# Changing a minibinder against inositol-phosphate phosphatase

The target is inositol-phosphate phosphatase from Coriobacteriales.

Target sequence: MDVKEAVQKAAAYVAEMECLSGEGVEGSPVDDVLRTIRFAVEGTKFDIDKGQWVIEVGFARKWDQASASPLAGLSGALKDNRTFKNVRIDDTTGKVVSYGG

Starting binder: SLILYAYYNGTLIRITPSELRKAIKKALKRGFILEDIELEGDELTIKLRPRRKVDAEEFNRYLDNLNSIPFPYAIGRVKGYIVELRFRVEEN

Nothing here is measured: all structures and outcomes are computed predictions.

## Round 1: What happens when the binder changes R to Q at position 21, E to V at position 40 and L to Y at position 44?

Prediction: The variant ranks lower, with no reliable placement on the target. Originally, R21 in the binder's first helix hydrogen-bonds to the backbone of target C19, G22 and G24, while strand positions 40 and 44 only graze the target. Any of the changes could be responsible.

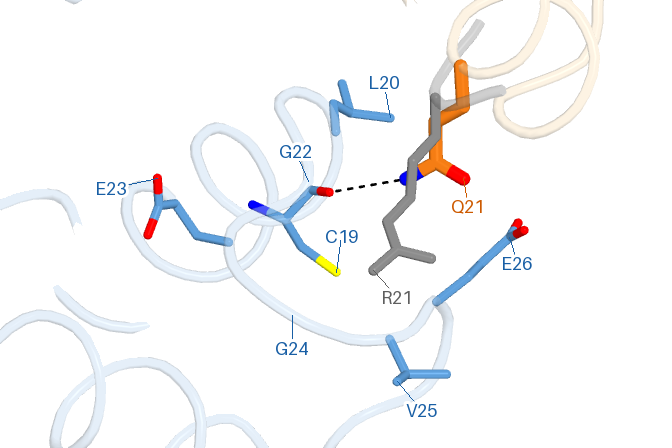
R (gray) to Q (orange) at position 21, with target residues C19 through E26 in blue. Here and below, any dashes link polar atoms that lie close in one sampled model; the description keeps to bonds found in a majority of the models.

## Round 2: What about L to A at position 2, L to Q at position 4 and E to R at position 40?

Prediction: These changes are expected to reduce affinity, and the pose becomes uncertain. L2, on the binder's first strand, rests against target E16 and M17. Alanine may be too small to cover that patch, though its effect is not isolated.

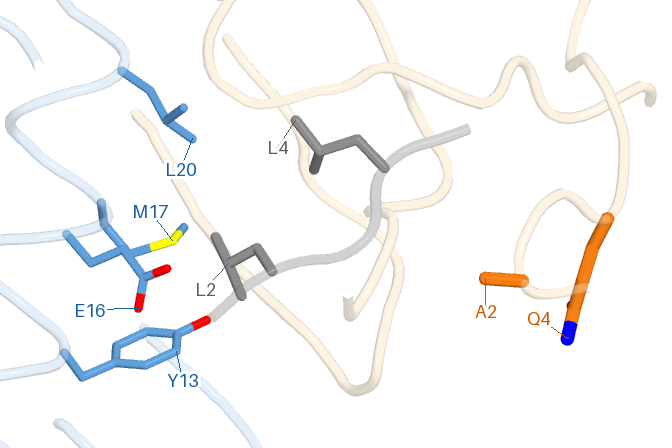
L to A at position 2 and L to Q at position 4, overlaid on the earlier pose beside target Y13, E16, M17 and L20.

## Round 3: How do N to S at position 67, K to E at position 79 and G to D at position 80 fare?

Prediction: Predicted binding is essentially unchanged. None of these binder positions touches the target consistently, before or after, which probably explains the tolerance for added negative charge.

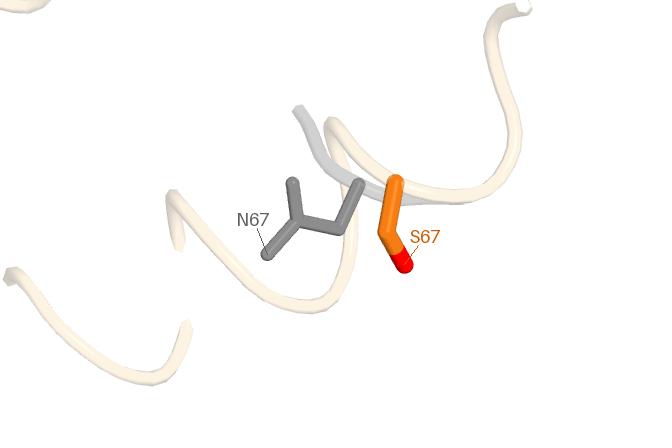
N to S at position 67, with no target residue nearby.

## Round 4: What follows from S to E at position 1 and L to D at position 20?

Prediction: The predicted effect is negative, with no dependable pose. Binder S1 only brushes target E16, but binder L20 lies against the target's own L20. A charged aspartate plausibly suits that hydrophobic contact poorly.

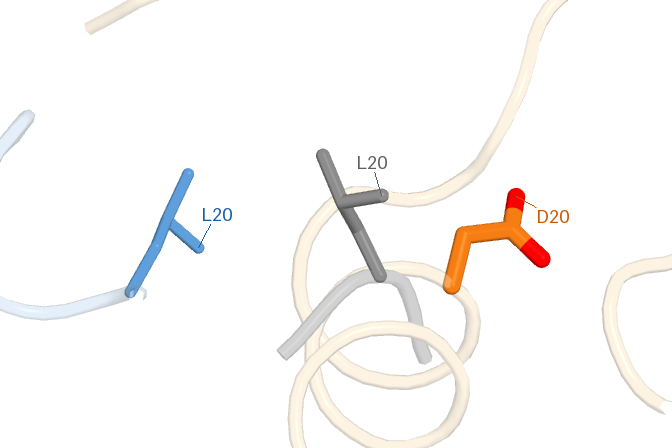
L to D at position 20, beside target L20.

## Round 5: What comes of S to D at position 1, L to H at position 34 and E to F at position 40?

Prediction: The variant ranks about the same. On the binder's third strand, L34 nestles against target S21, R61 and W63. Histidine gives up W63 but hydrogen-bonds to the other two, perhaps an even trade. Binder positions 1 and 40 remain peripheral.

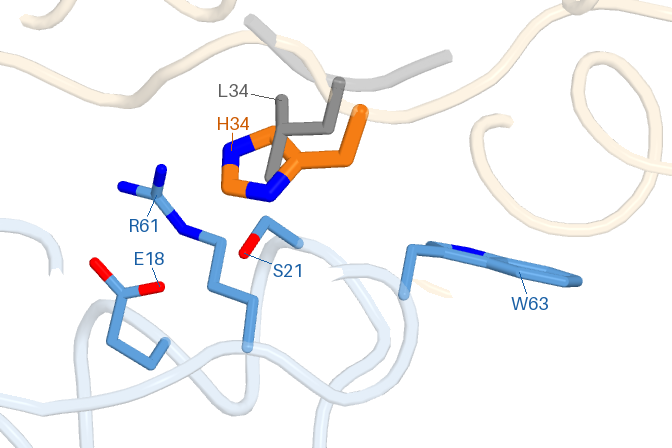
L to H at position 34, among target E18, S21, R61 and W63.

## Round 6: What about P to V at position 17, D to L at position 36 and E to Y at position 91?

Prediction: This design is predicted to bind more weakly and cannot be placed reliably. Binder D36 forms salt bridges with target R61 and K85, and binder E91 with target K9. Neither replacement carries a charge, so lost pairing is a plausible cause.

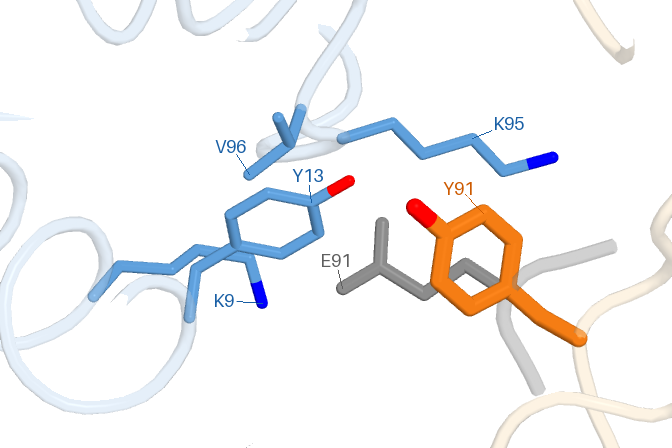
E to Y at position 91, near target K9, Y13, K95 and V96.

## Round 7: What do E to D at position 35 and F to Y at position 71 do?

Prediction: The predicted effect is neutral. Either acid at binder position 35 only skims target R61, and loop position 71 makes no lasting contact, so these conservative changes seem to disturb little.

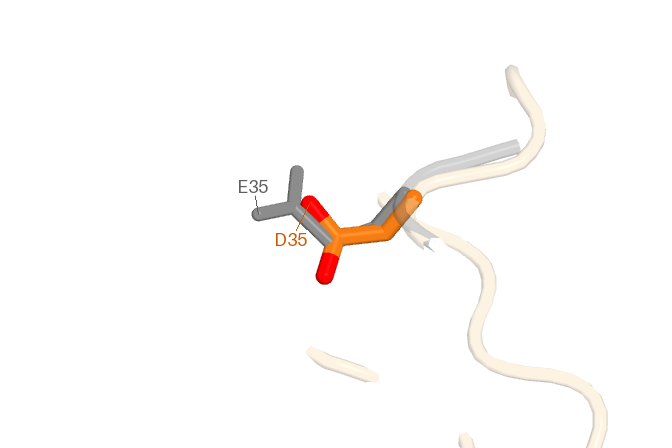
E to D at position 35, with no target residue close enough to draw.

## Round 8: How do L to R at position 2, R to A at position 21 and I to M at position 24 fare?

Prediction: Expected affinity stays about level. Binder R2 meets target Y13 and forms a salt bridge with target E16. Binder A21 loses arginine's hydrogen bonds but touches target L20, while binder M24 settles against target S21. Gains may offset losses, and R21 appears dispensable in this combination.

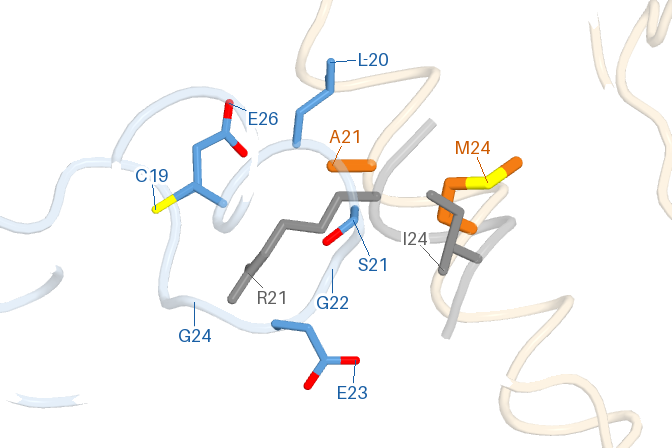
R to A at position 21 and I to M at position 24, facing target C19 through G24 and E26.

## Round 9: What follows from L to Y at position 2, L to I at position 20 and I to V at position 24?

Prediction: Predicted binding is about the same. Binder Y2 covers target Y13 and E16 in place of E16 and M17, and binder V24 meets target S21. Isoleucine, hydrophobic like leucine, preserves the contact with target L20.

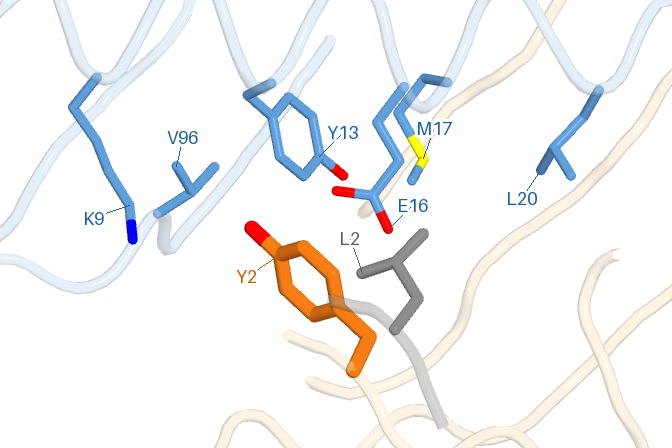
L to Y at position 2, with target residues including Y13, E16 and M17.

## Round 10: What about L to R at position 39, E to V at position 40 and L to Y at position 44?

Prediction: Predicted binding is reduced, and no trustworthy pose emerges. Binder L39 pairs backbone to backbone with target Y99, and arginine might disturb that fit. However, the other two changes also appear in round 1, making them equally suspect.

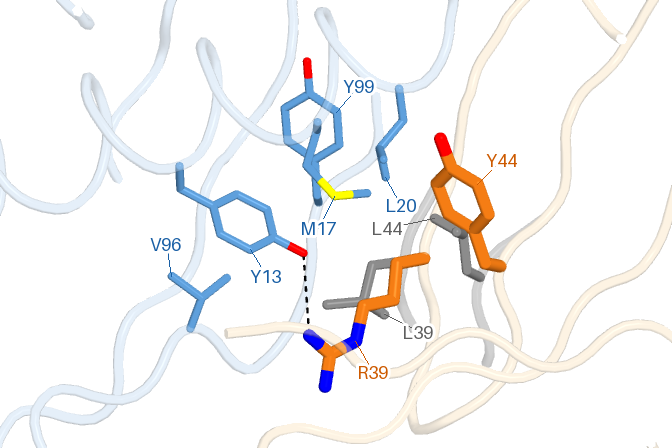
L to R at position 39 and L to Y at position 44, near target M17, L20, V96 and Y99.

## Round 11: What do N to E at position 65 and I to T at position 82 do?

Prediction: Affinity is expected to stay similar, probably because neither binder position steadily engages the target. The starting design remains the running best.

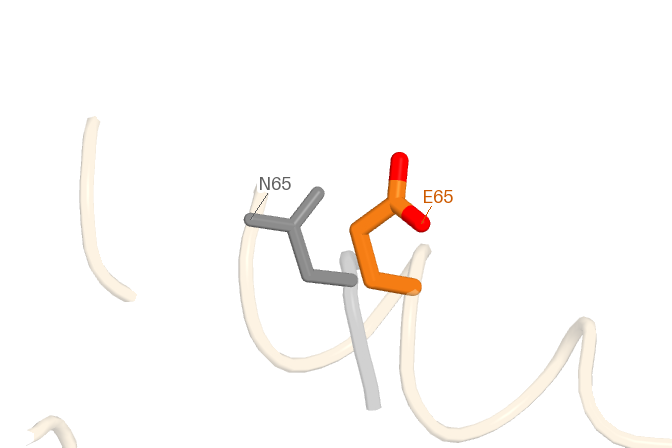
N to E at position 65, with no target residue in range.

## Round 12: What comes of L to Y at position 28, I to V at position 46 and G to D at position 80?

Prediction: The variant ranks higher and becomes the running best. In the binder's first helix, L28 hardly reaches target S21, whereas tyrosine, with its hydroxyl, hydrogen-bonds to that residue's backbone. This may help, but indirect effects from positions 46 and 80, which lack steady target contacts, cannot be excluded.

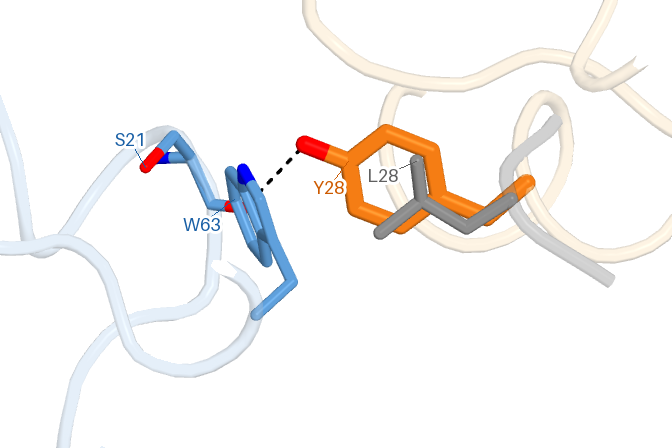
L to Y at position 28, beside target S21 and W63.

## Round 13: How do I to V at position 37 and Y to G at position 81 fare?

Prediction: The pair is expected to reduce affinity and is dropped. Binder V37 keeps the backbone hydrogen bond to target K85 but, being shorter, loses isoleucine's contact with target L20. Glycine might also loosen a binder loop away from the interface.

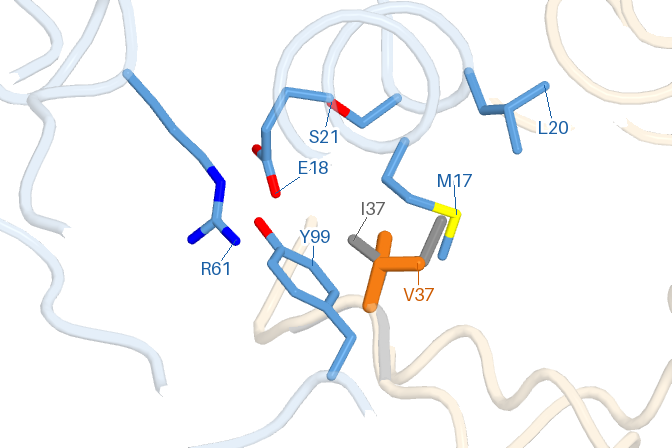
I to V at position 37, among target M17, L20, S21 and Y99.

## Round 14: What about L to A at position 2, Y to E at position 28 and E to D at position 91?

Prediction: The predicted effect is strongly negative, so the running best stands. Binder A2 loses hold of target E16 and M17, and binder E28 lacks the hydrogen bond to target S21. Binder D91 switches its salt bridge from target K9 to K95. Losses at several sites could explain the large drop.

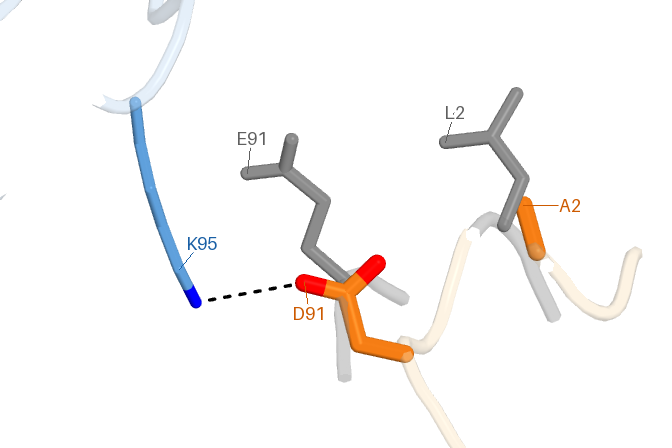
E to D at position 91 and L to A at position 2, with target K95 and the old binder overlaid on the new pose.

## Round 15: What follows from P to V at position 17, D to H at position 36 and E to Q at position 38?

Prediction: The design ranks far lower, has no credible pose and is discarded. Binder P17 and E38 make only glancing contacts, while D36 pairs with target R61 and K85. As in round 6, losing that acid is a likely cause, although both rounds also introduce V17.

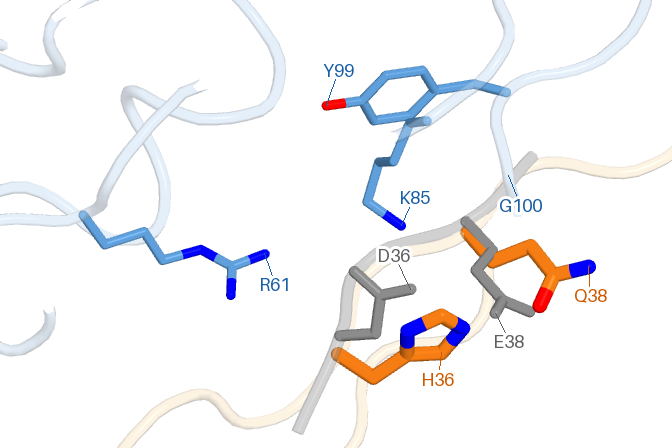
D to H at position 36 and E to Q at position 38, near target R61, K85, Y99 and G100.

## Round 16: What do L to R at position 2 and Y to R at position 62 do?

Prediction: Predicted binding is improved, and both changes carry forward. Binder R2 retains leucine's contact with target M17, adds target Y13 and forms a salt bridge with target E16. Its long stem and charged tip seem suited to this mixed patch. Binder R62 has no steady contact, and binder E91 loses its bonds to target K9 and V96. Credit is uncertain, since R2 brings no net gain with its round 8 partners.

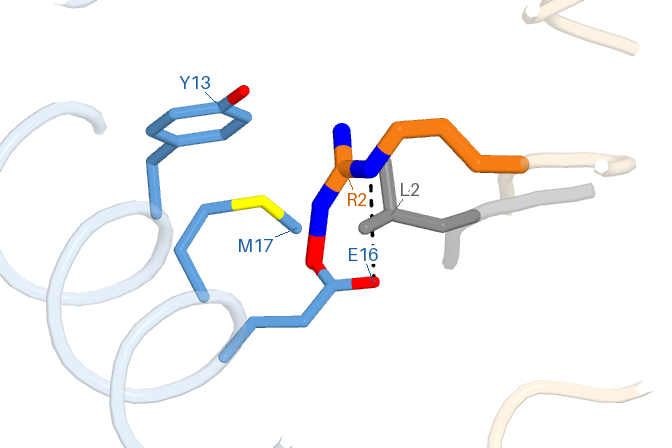
L to R at position 2, against target Y13, E16 and M17.

## Round 17: How do P to L at position 17, Y to R at position 28 and E to D at position 35 fare?

Prediction: Together they are expected to enhance affinity, giving a new running best. Where proline only grazes target L20, binder L17 lies across target E16, M17 and L20. Binder R28 keeps the hydrogen bond to target S21 and trades contact with target W63 for a salt bridge to target E23. Both changes plausibly contribute. Binder position 35 keeps its backbone bond to target R61, although binder D36 no longer pairs with that arginine.

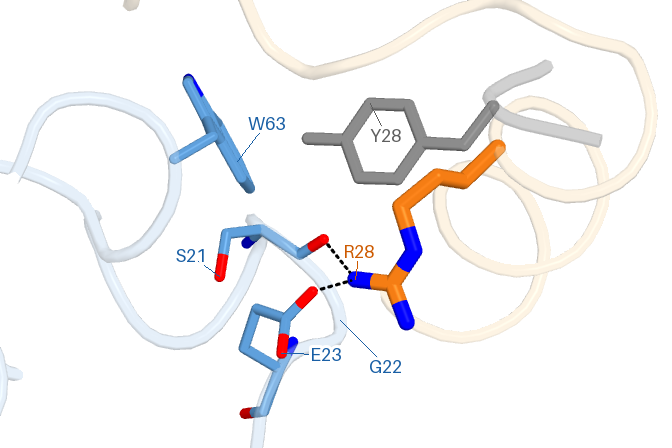
Y to R at position 28, beside target S21, G22, E23 and W63.

## Round 18: What comes of I to M at position 24, I to F at position 33 and D to S at position 36?

Prediction: This variant is predicted to bind more weakly and is not kept. Binder M24 loses close packing with target L20 and S21, binder F33 leaves target W63, and binder S36 cannot form the salt bridge to target K85. New contacts elsewhere apparently fail to compensate.

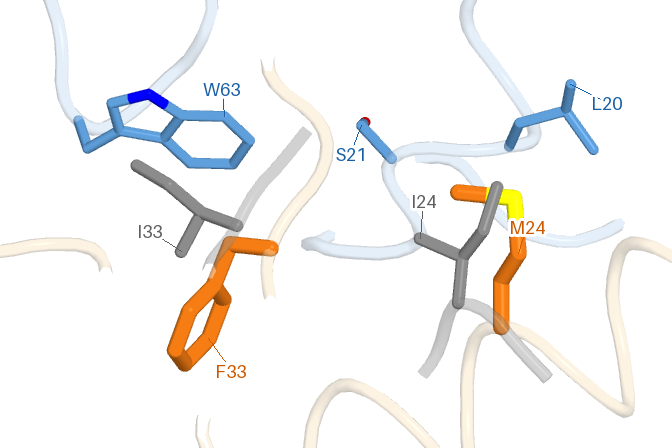
I to M at position 24 and I to F at position 33, near target L20, S21 and W63.

## Which design ranks highest?

The round 17 design ranks far above the start and has a confidently predicted interface. It carries R2, L17, R28, D35, V46, R62 and D80.

Final binder: SRILYAYYNGTLIRITLSELRKAIKKARKRGFILDDIELEGDELTVKLRPRRKVDAEEFNRRLDNLNSIPFPYAIGRVKDYIVELRFRVEEN

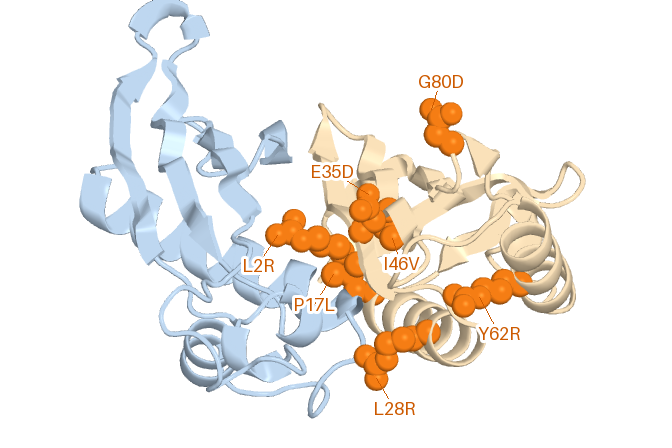
The final complex, with the target pale blue, the binder pale orange and changed side chains as orange spheres.

## What does this target want from a binder?

The predictions favor a first helix that surrounds target L20 with hydrophobic side chains, here binder L17, L20 and I24. Its polar residues S18, R21 and R28 bond to the target stretch from C19 to E26, where backbone groups and acids suit hydrogen-bond donors and positive charge. Arginine at binder position 2 complements target Y13 and E16.

Along the binder's third strand, the favored pattern is aliphatic side chains at positions 33, 34, 37 and 39, covering target residues including W63, M17 and Y99, with histidine tolerated at 34. Binder D36 pairs with target K85, while the backbones of binder L39 and G41 bond to target Y99 and V97.

The predictions disfavor replacing binder D36, shrinking position 2 to alanine or 37 to valine, placing acids at 20 or 28, and combining V40 with Y44. Each of these lessons is an inference from changes made in groups.